# Tuning a nanobody against a PEGA domain-containing protein

The starting design is a nanobody modelled with its three binding loops, the CDRs, against surface loops and a strand of a PEGA domain-containing protein from Flavobacteriaceae. All structures and binding outcomes here come from computation; none is an experimental measurement.

Target, possibly one domain of the protein: MKKILLLLCLFPFLMANQCNDDDDNGQVNCTQEARAGLNVTVHDAVTHAVLTESVTVVATEGTYIETLELIPGSDIFSGAWERQGSYVLTVSKEGYQTYTSETIVVTADVCHVIPQNVMVQLVPQ

Starting binder: QVQLQESGGGLVQPGGSLRLSCAASGTILSGSIVGWYRQAPGKERELVASIFFDGTTHYAESVEGRFTISRDNVKNTLYLQMNSLKPEDTAMYYCRDYPRKSWGQGTQVTVSS

Predicted complex (target, then binder):
């Protein structure tokens, strides 16, 4: 037990944490809008028709696996909501060859992820 | 952790009205995409209505003109006003916070004479 008369903050790491409570006042006013890092549209490669029914869009980064969901009222499958990462997309539908993307990098500015818009064409089997 | 709690369901006659509520915690509905889904027995869960953070709304064709989605940002509560109810509107109704992939437990709406 250290004596109270010590001039330094020699108390345990809990004291150091209190002393290091760094409230950065470099404020930026961010919107509260949740933004999707990945935004995927899917088309038939031959007819160019938009495909949404029974389409599965999966984003992976290592052990992270997310099924992207269709945005209500749209043709866009979205995910990686406010999540940076390096993703590979796998897109599948019965009657089509499965598509696998190259790596798609989602970064962020100080407020939100920077959306990546991806157009996928599925080749009929 | 997001919690969504639906209420306001019940038994109503054809042509009647109900107002569903969804109280939210752990999320801010005004910054999200939120909506109502429904599931009738033996059917897949389907979108009924959605509202975006900017107030833009979308409706399933089967309910357009009869149902109105809205939210109260002060109470952090989502609403569905259902008018001119039909027997085919009978279903369990669910609230959804889309980015968080969160569902409520549902509230039953039954339209029968």
């Amino acid at each position: 037990m250290k004596k109270i008369l010590l001039l330094l903050c020699l108390f345990p790491f809990l004291m150091a944490n209190q002393c290091n409570d760094d409230d950065d006042n470099g404020q930026v006013n961010c919107t509260q809008e949740a933004r999707a890092g990945l935004n995927v549209t899917v088309h038939d490669a031959v007819t160019h028709a938009v495909l949404t029914e029974s389409v599965t869009v999966v984003a992976t980064e290592g052990t992270y696996i997310e099924t992207l969901e269709l945005i209500p009222g749209s043709d866009i499958f979205s995910g990686a909501w406010e999540r940076q990462g390096s993703y590979v997309l796998t897109v599948s539908k019965e009657g089509y060859q499965t598509y696998t993307s190259e790596t798609i990098v989602v970064t962020a500015d100080v407020c939100h992820v920077i959306p990546q818009n991806v157009m996928v064409q599925l080749v009929p089997q | 952790q997001v919690q969504l709690q639906e209420s306001g369901g019940g038994l109503v006659q054809p042509g009647g009205s109900l107002r569903l509520s969804c109280a939210a915690s752990g999320t801010i509905l005004s910054g999200s995409i939120v909506g109502w889904y429904r599931q009738a027995p033996g059917k897949e869960r389907e979108l009924v209505a959605s509202i975006f953070f900017d107030g833009t709304t979308h409706y399933a064709e089967s309910v357009e003109g009869r149902f109105t989605i809205s939210r109260d940002n002060v109470k952090n509560t989502l609403y569905l006003q259902m008018n001119s109810l039909k027997p085919e509107d009978t279903a369990m109704y669910y609230c959804r916070d889309y980015p968080r992939k969160s569902w409520g437990q549902g509230t039953q709406v039954t339209v029968s004479s």

Numbering runs sequentially along each chain, not by an antibody scheme.

In the binder's CDR1, Ile28 rests on target Gln32, Gly31 makes a backbone-to-backbone hydrogen bond with target Ala34, and Ile33 touches target Ile71 and Pro72. The target's Ile71–Pro72–Gly73 loop also meets the binder's framework Leu47 and CDR2 residues Ser50, Phe52 and His58, while binder Phe53 lies against target Glu33. In CDR3, Tyr98 covers target Glu69 through Pro72, Pro99 sits on target Ala34 and Trp81, and Arg96 and Lys101 form salt bridges with target Glu69 and Glu66, respectively.

All mutations are in the binder. Each mutant is made from, and compared with, the best design so far, called the parent.

## Mutant 1

Q: Is predicted binding impaired by Ile28Pro, His58Arg and Arg100Gly?

A: Yes, severely, and no reliable pose emerges. In the parent, Ile28 touches target Gln32, His58 lies on target Gly73, and Arg100 only grazes target Ala34. Proline restricts a backbone and glycine loosens it, so CDR1 or CDR3 may change shape, though the new charge at 58 could also be responsible.

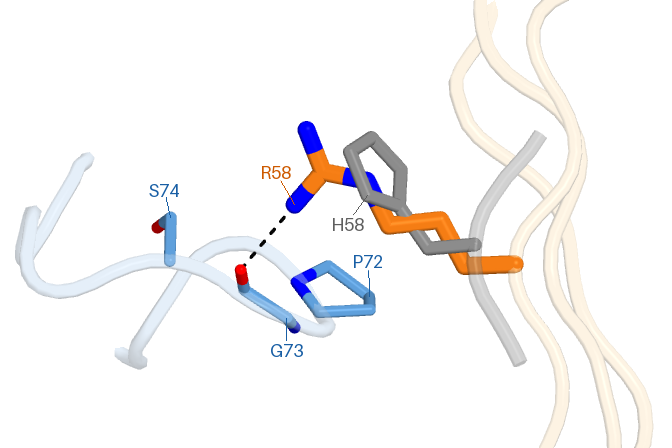
His58Arg near target Pro72, Gly73 and Ser74, with the old side chain gray, the new one orange and target residues blue. These views use one predicted model apiece and draw its polar contacts as dashes; the text goes by what most predictions agree on, which may be fewer bonds.

## Mutant 2

Q: Are Ile28Val, Phe53Tyr and Tyr98Pro harmful or helpful to the modelled complex?

A: Very harmful; the binder cannot be placed with confidence. The mutations over target Gln32 (position 28) and Glu33 (position 53) are conservative. Tyr98Pro is the likelier cause, since it removes a ring spanning target Glu69 through Pro72, along with a hydrogen bond to the backbone of target Leu70.

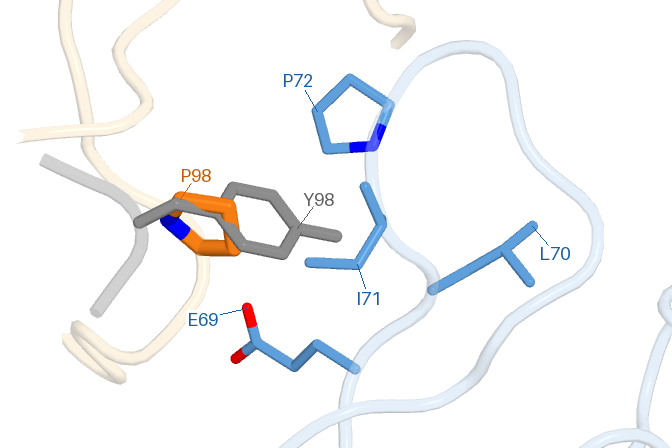
Tyr98Pro, overlaid on the parent's pose, beside target Glu69, Leu70, Ile71 and Pro72.

## Mutant 3

Q: Say whether Phe53Trp, His58Tyr and Pro99Val hurt or help predicted binding.

A: They help, and this mutant becomes the parent. In CDR2, Trp53 keeps the contact with target Glu33, and Tyr58 reaches target Pro72 as well as Gly73. In CDR3, Val99 takes over proline's packing on target Ala34 and Trp81. Aromatic rings pair well with proline, so Tyr58 plausibly contributes, but the three mutations share the credit.

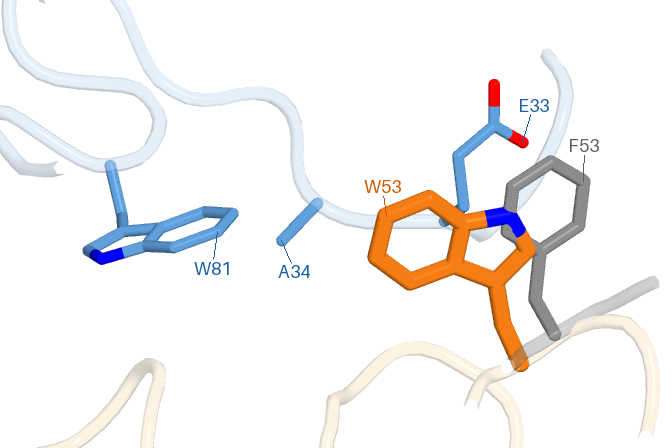
Phe53Trp with target Glu33, Ala34 and Trp81.

## Mutant 4

Q: True or false: with Gly31Glu and Ser50Phe, the binder is predicted to bind less well than the parent.

A: True, far less well, with no dependable pose. The parent's small Ser50 sits against target Pro72, where phenylalanine may not fit. Gly31 bonds to the backbone of target Ala34, and a glutamate there might be repelled by nearby target Glu33.

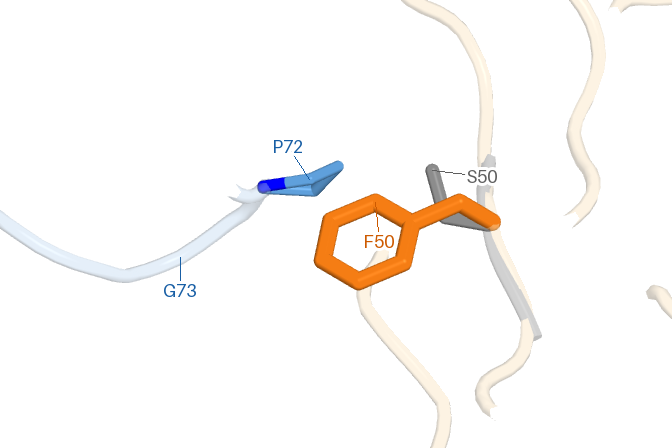
Ser50Phe, overlaid on the parent's pose, beside target Pro72 and Gly73.

## Mutant 5

Q: What's the verdict on Arg96Tyr and Val99Ile?

A: Unfavorable, with weaker predicted binding. Tyr96 packs against target Glu69 and hydrogen-bonds to it, but arginine's salt bridge is gone. Ile99 touches target Ala34 and Trp81 as valine does, while binder Ile33 loses contact with target Ile71. The missing charge pair is a plausible cause, although the bulkier residue at 99 may also shift the fit.

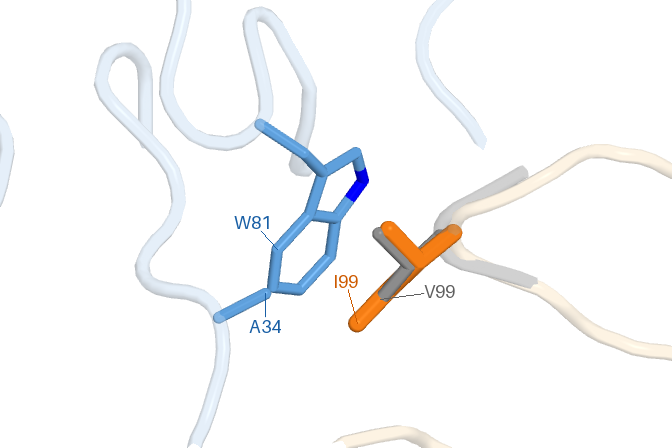
Val99Ile with target Ala34 and Trp81.

## Mutant 6

Q: Do Phe52Leu, Tyr58Met and Arg100Tyr impair predicted binding?

A: Yes, greatly. Leu52 does not maintain phenylalanine's contact with target Ile71, and Met58 keeps target Gly73 but gives up Pro72. Position 100 makes no lasting target contact with either side chain. Thinner coverage of the target's Ile71–Gly73 loop may explain the decline.

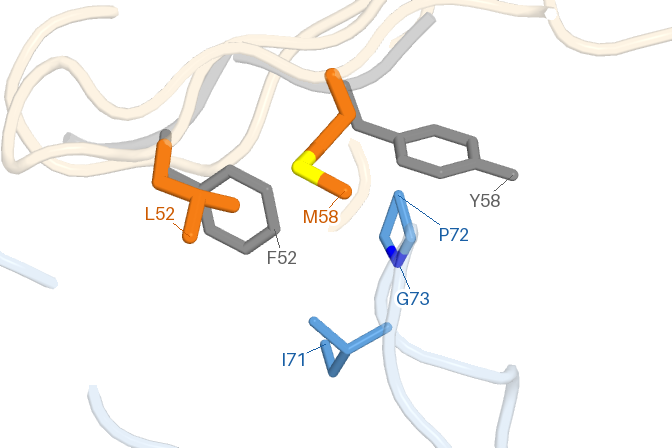
Tyr58Met and Phe52Leu by target Ile71, Pro72 and Gly73.

## Mutant 7

Q: Are Gly31Lys, Phe52Leu and Trp53Asn harmful or helpful to the predicted complex?

A: Harmful. Lys31 keeps the backbone bond to target Ala34 and adds packing and a hydrogen bond with target Gln32. Leu52 this time touches target Ile71 and Pro72. Asn53 trades tryptophan's packing on target Glu33 for a hydrogen bond to the backbone of target Ala34. Exposed hydrogen bonds compete with water, so they may not repay the loss of a broad ring.

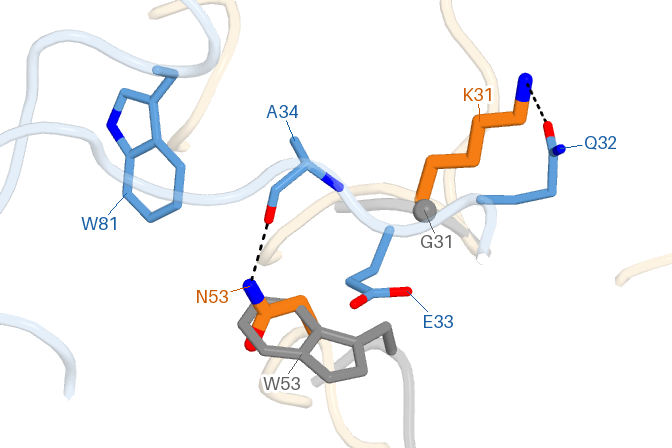
Trp53Asn and Gly31Lys with target Gln32, Glu33, Ala34 and Trp81.

## Mutant 8

Q: Say whether Phe52Asn and Val99Glu hurt or help the computed binding.

A: They hurt badly, leaving no trustworthy pose. Both replace nonpolar side chains: Phe52 rests on target Ile71, and Val99 on target Ala34 and Trp81. Glutamate looks especially costly, since its charge would have to shed water against a largely nonpolar patch, but it is not tested alone.

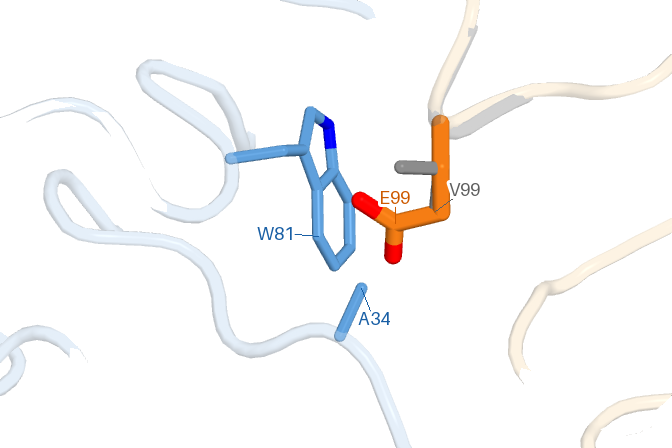
Val99Glu, overlaid on the parent's pose, beside target Ala34 and Trp81.

## Mutant 9

Q: True or false: with Ile28Asp, Ile33Leu and Phe52Thr, predicted binding falls below the parent's.

A: False; it improves, and all three mutations carry forward in the new parent. Position 28 has no persistent target contact before or after. Leu33 keeps target Ile71 but not Pro72, Thr52 gives up phenylalanine's contact with target Ile71, and binder Trp53 now also reaches target Thr31. These contacts do not readily explain the gain, but they suggest that a ring at 52 is dispensable.

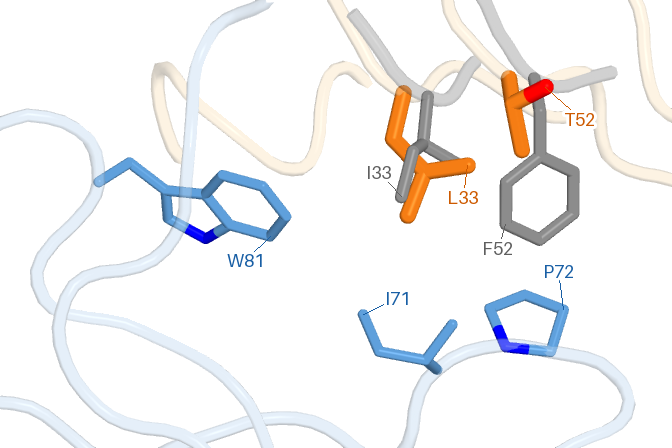
Ile33Leu and Phe52Thr near target Ile71, Pro72 and Trp81.

## Mutant 10

Q: What's the verdict on Gly31Asp, Leu33Arg and Lys101Trp?

A: Strongly unfavorable for predicted binding, and the pose becomes uncertain. Aspartate brings negative charge to the backbone link with target Ala34, and arginine replaces a nonpolar partner of target Ile71. Tryptophan cannot reproduce Lys101's salt bridge to target Glu66 and may also lose its hydrogen bond to the backbone of target Thr67. Any of these could matter.

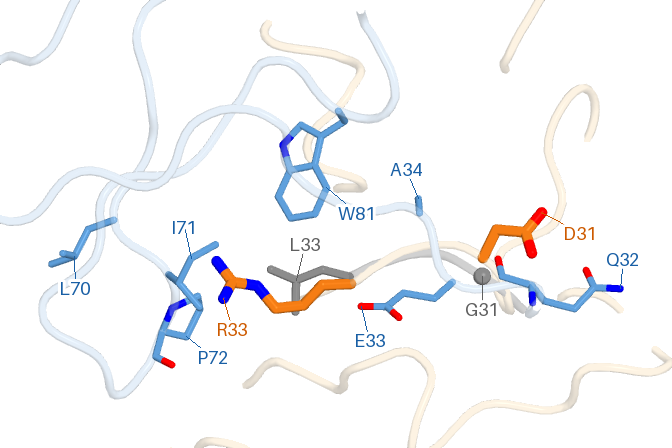
Leu33Arg and Gly31Asp, overlaid on the parent's pose, near target Glu33, Ala34, Ile71 and Trp81.

## Mutant 11

Q: Is modelled binding impaired by Gly31Leu, Tyr58His and Val99Ala?

A: Yes, by a wide margin. Leu31 retains the backbone bond to target Ala34 and adds packing on target Gln32, while His58 still touches target Pro72 and Gly73. However, Ala99 reaches target Trp81 but no longer Ala34, and binder Trp53 loses target Thr31. Smaller side chains at 58 and 99 may fill the interface less well, or leucine may displace its neighbors.

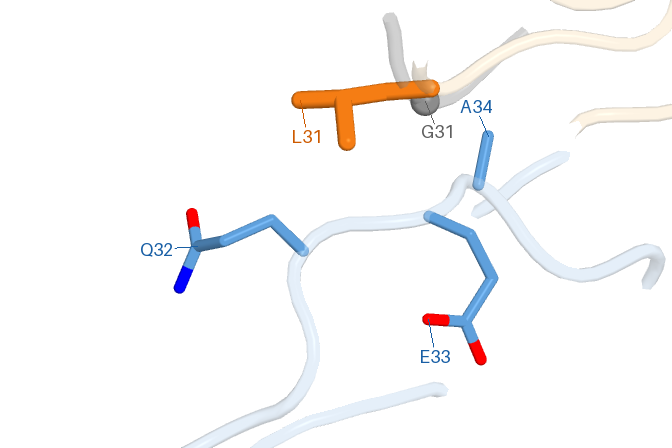
Gly31Leu with target Gln32, Glu33 and Ala34.

## Mutant 12

Q: Are Tyr58Ala, Tyr98Gln and Lys101Arg harmful or helpful to the computed complex?

A: Very harmful, with no convincing pose. In the parent, Tyr58 covers target Pro72 and Gly73, and Tyr98 covers target Glu69 and Pro72. Removing both rings probably strips much of the packing around that proline. Arginine preserves the positive charge facing target Glu66, so its part is unclear.

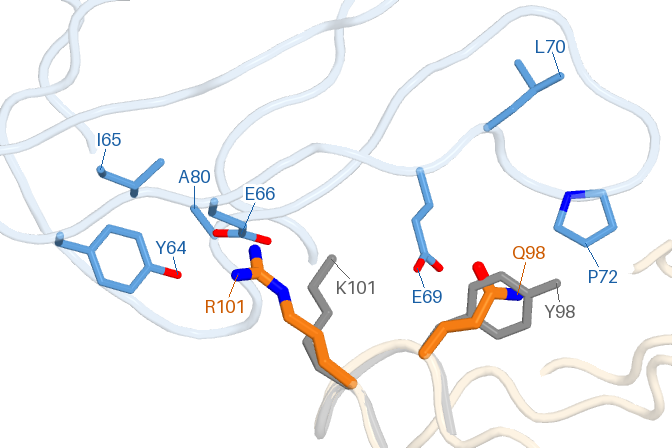
Lys101Arg and Tyr98Gln, overlaid on the parent's pose, near target Glu66, Glu69, Leu70 and Pro72.

## Mutant 13

Q: Say whether Ser30Leu, Gly31Asp and Lys101Leu hurt or help predicted binding.

A: They hurt greatly, and the binder's placement is unresolved. Ser30 only brushes target Gln32, whereas Gly31 bonds to target Ala34 and Lys101 to target Glu66 and Thr67. Leucine at 101 offers neither charge nor a side-chain hydrogen bond. As in mutant 10, that loss comes with Gly31Asp, so their effects cannot be separated.

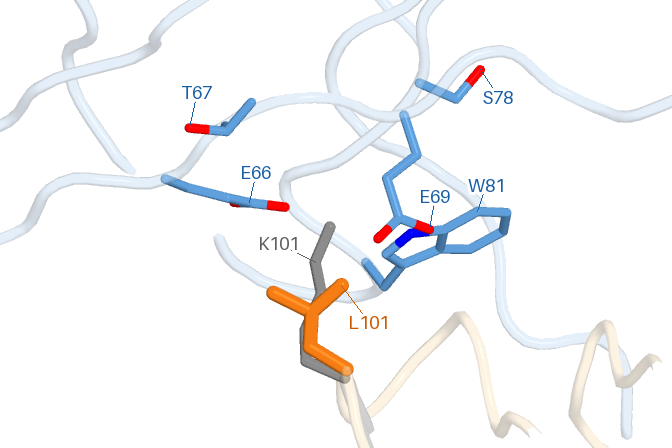
Lys101Leu, overlaid on the parent's pose, near target Glu66, Thr67 and Glu69.

## Mutant 14

Q: True or false: with Gly31Ile and Leu33Ile, the binder is expected to bind less well than the parent.

A: True. Ile31 keeps the backbone bond to target Ala34 and adds contact with target Gln32. Ile33 touches target Trp81 instead of Ile71, and binder Trp53 again loses target Thr31. Isoleucine at 33 also occurs in earlier parents, so the bulk at 31 may be nudging the loops out of place, though neither mutation is isolated.

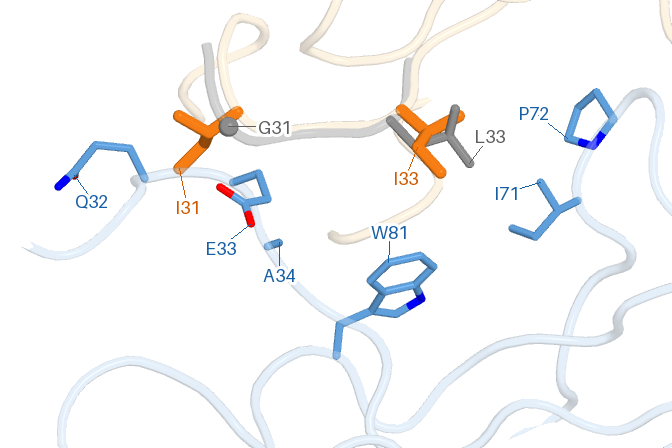
Gly31Ile and Leu33Ile with target Gln32, Ala34, Ile71 and Trp81.

## Mutant 15

Q: What's the verdict on Ser30Ala, Leu33Gly and Lys101Tyr?

A: Unfavorable: predicted binding is far weaker, and no pose is credible. Ser30 has little contact with target Gln32 to lose. Glycine, however, removes the side chain that meets target Ile71, and tyrosine removes the charge paired with target Glu66. Those losses together are a likely explanation.

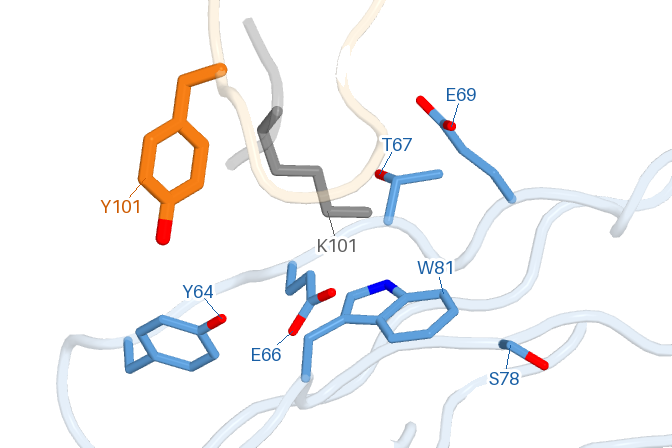
Lys101Tyr, overlaid on the parent's pose, near target Glu66, Thr67 and Glu69.

## Mutant 16

Q: Do Val34Met and Tyr98Phe impair predicted binding?

A: Not at all; they enhance it, and this mutant becomes the parent. Phe98 packs on target Glu69 and Pro72 just as tyrosine does. The starting design's hydrogen bond to target Leu70 is already absent in the outgoing parent, so the hydroxyl appears expendable. Binder position 34 has no stable target contact as valine or methionine and could act through internal packing. The contacts leave the gain unexplained.

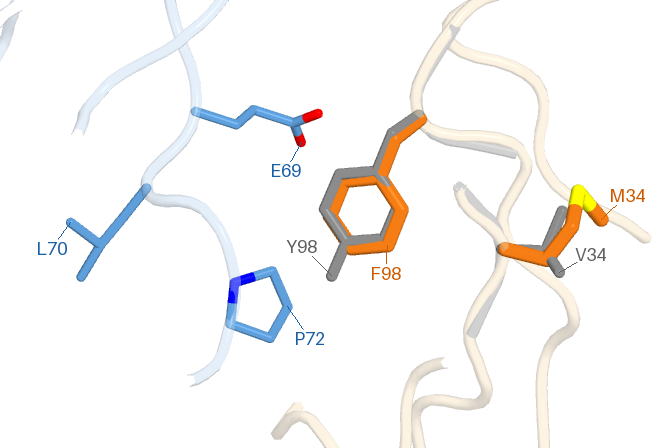
Tyr98Phe and Val34Met, with target Glu69, Leu70 and Pro72.

## Mutant 17

Q: Are Gly31His and Phe98Gln harmful or helpful to the modelled complex?

A: Very harmful, and no reliable pose remains. Histidine adds bulk at the backbone link to target Ala34, while flexible, polar glutamine replaces the ring on target Glu69 and Pro72. Together with mutants 2 and 12, this suggests that 98 needs an aromatic side chain, although other mutations accompany each loss.

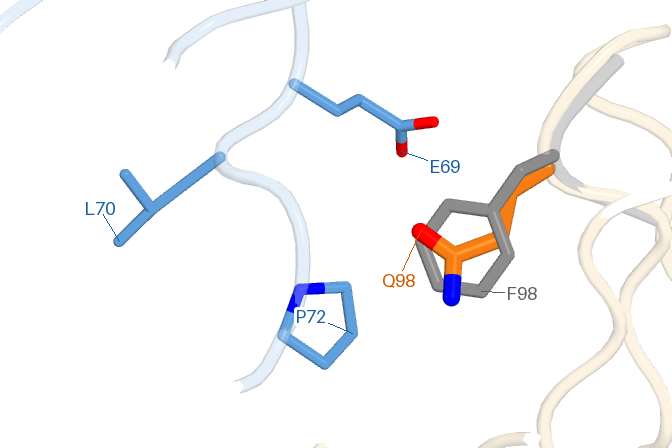
Phe98Gln, overlaid on the parent's pose, beside target Glu69, Leu70 and Pro72.

## What this target wants from a binder

The best design is mutant 16, which has a confidently modelled interface and far better predicted binding than the start. It carries Ile28Asp, Ile33Leu, Val34Met, Phe52Thr, Phe53Trp, His58Tyr, Tyr98Phe and Pro99Val.

Final binder: QVQLQESGGGLVQPGGSLRLSCAASGTDLSGSLMGWYRQAPGKERELVASITWDGTTYYAESVEGRFTISRDNVKNTLYLQMNSLKPEDTAMYYCRDFVRKSWGQGTQVTVSS

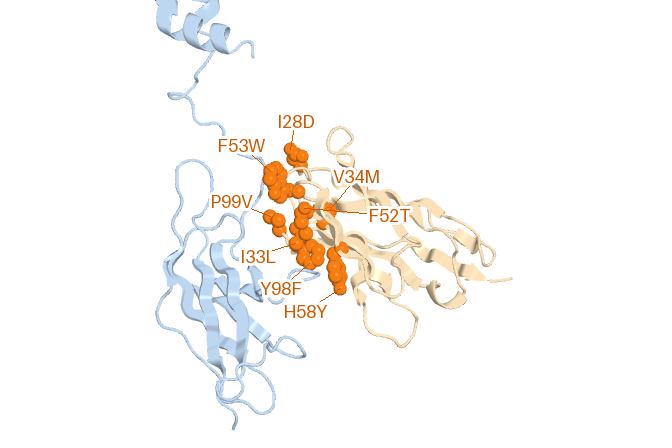
The whole final complex, with the target pale blue, the binder pale orange and side chains that differ from the start as orange spheres.

Because mutations always come in groups, preferences at single positions are inferences. The predictions favor close packing around the target's Ile71–Gly73 loop, supplied by the binder's aromatic Tyr58 and Phe98, nonpolar Leu33 and Leu47, and small Ser50. They also favor a broad binder ring, Trp53, over target Thr31 and Glu33, and a compact nonpolar binder residue, Val99, against target Ala34 and Trp81.

The target's acidic residues appear to want positive partners. Binder Arg96 pairs with target Glu69, while binder Lys101 reaches target Glu66 and Glu69 and hydrogen-bonds to the backbone of target Thr67. Glycine is the preferred residue at binder position 31: every mutant replacing it fares worse, even when the backbone bond to target Ala34 survives.

On the binder, the predictions argue against bulk at 31 or 50, charge at 33 or 99, loss of the rings at 53, 58 or 98, and neutral replacements at 96 or 101.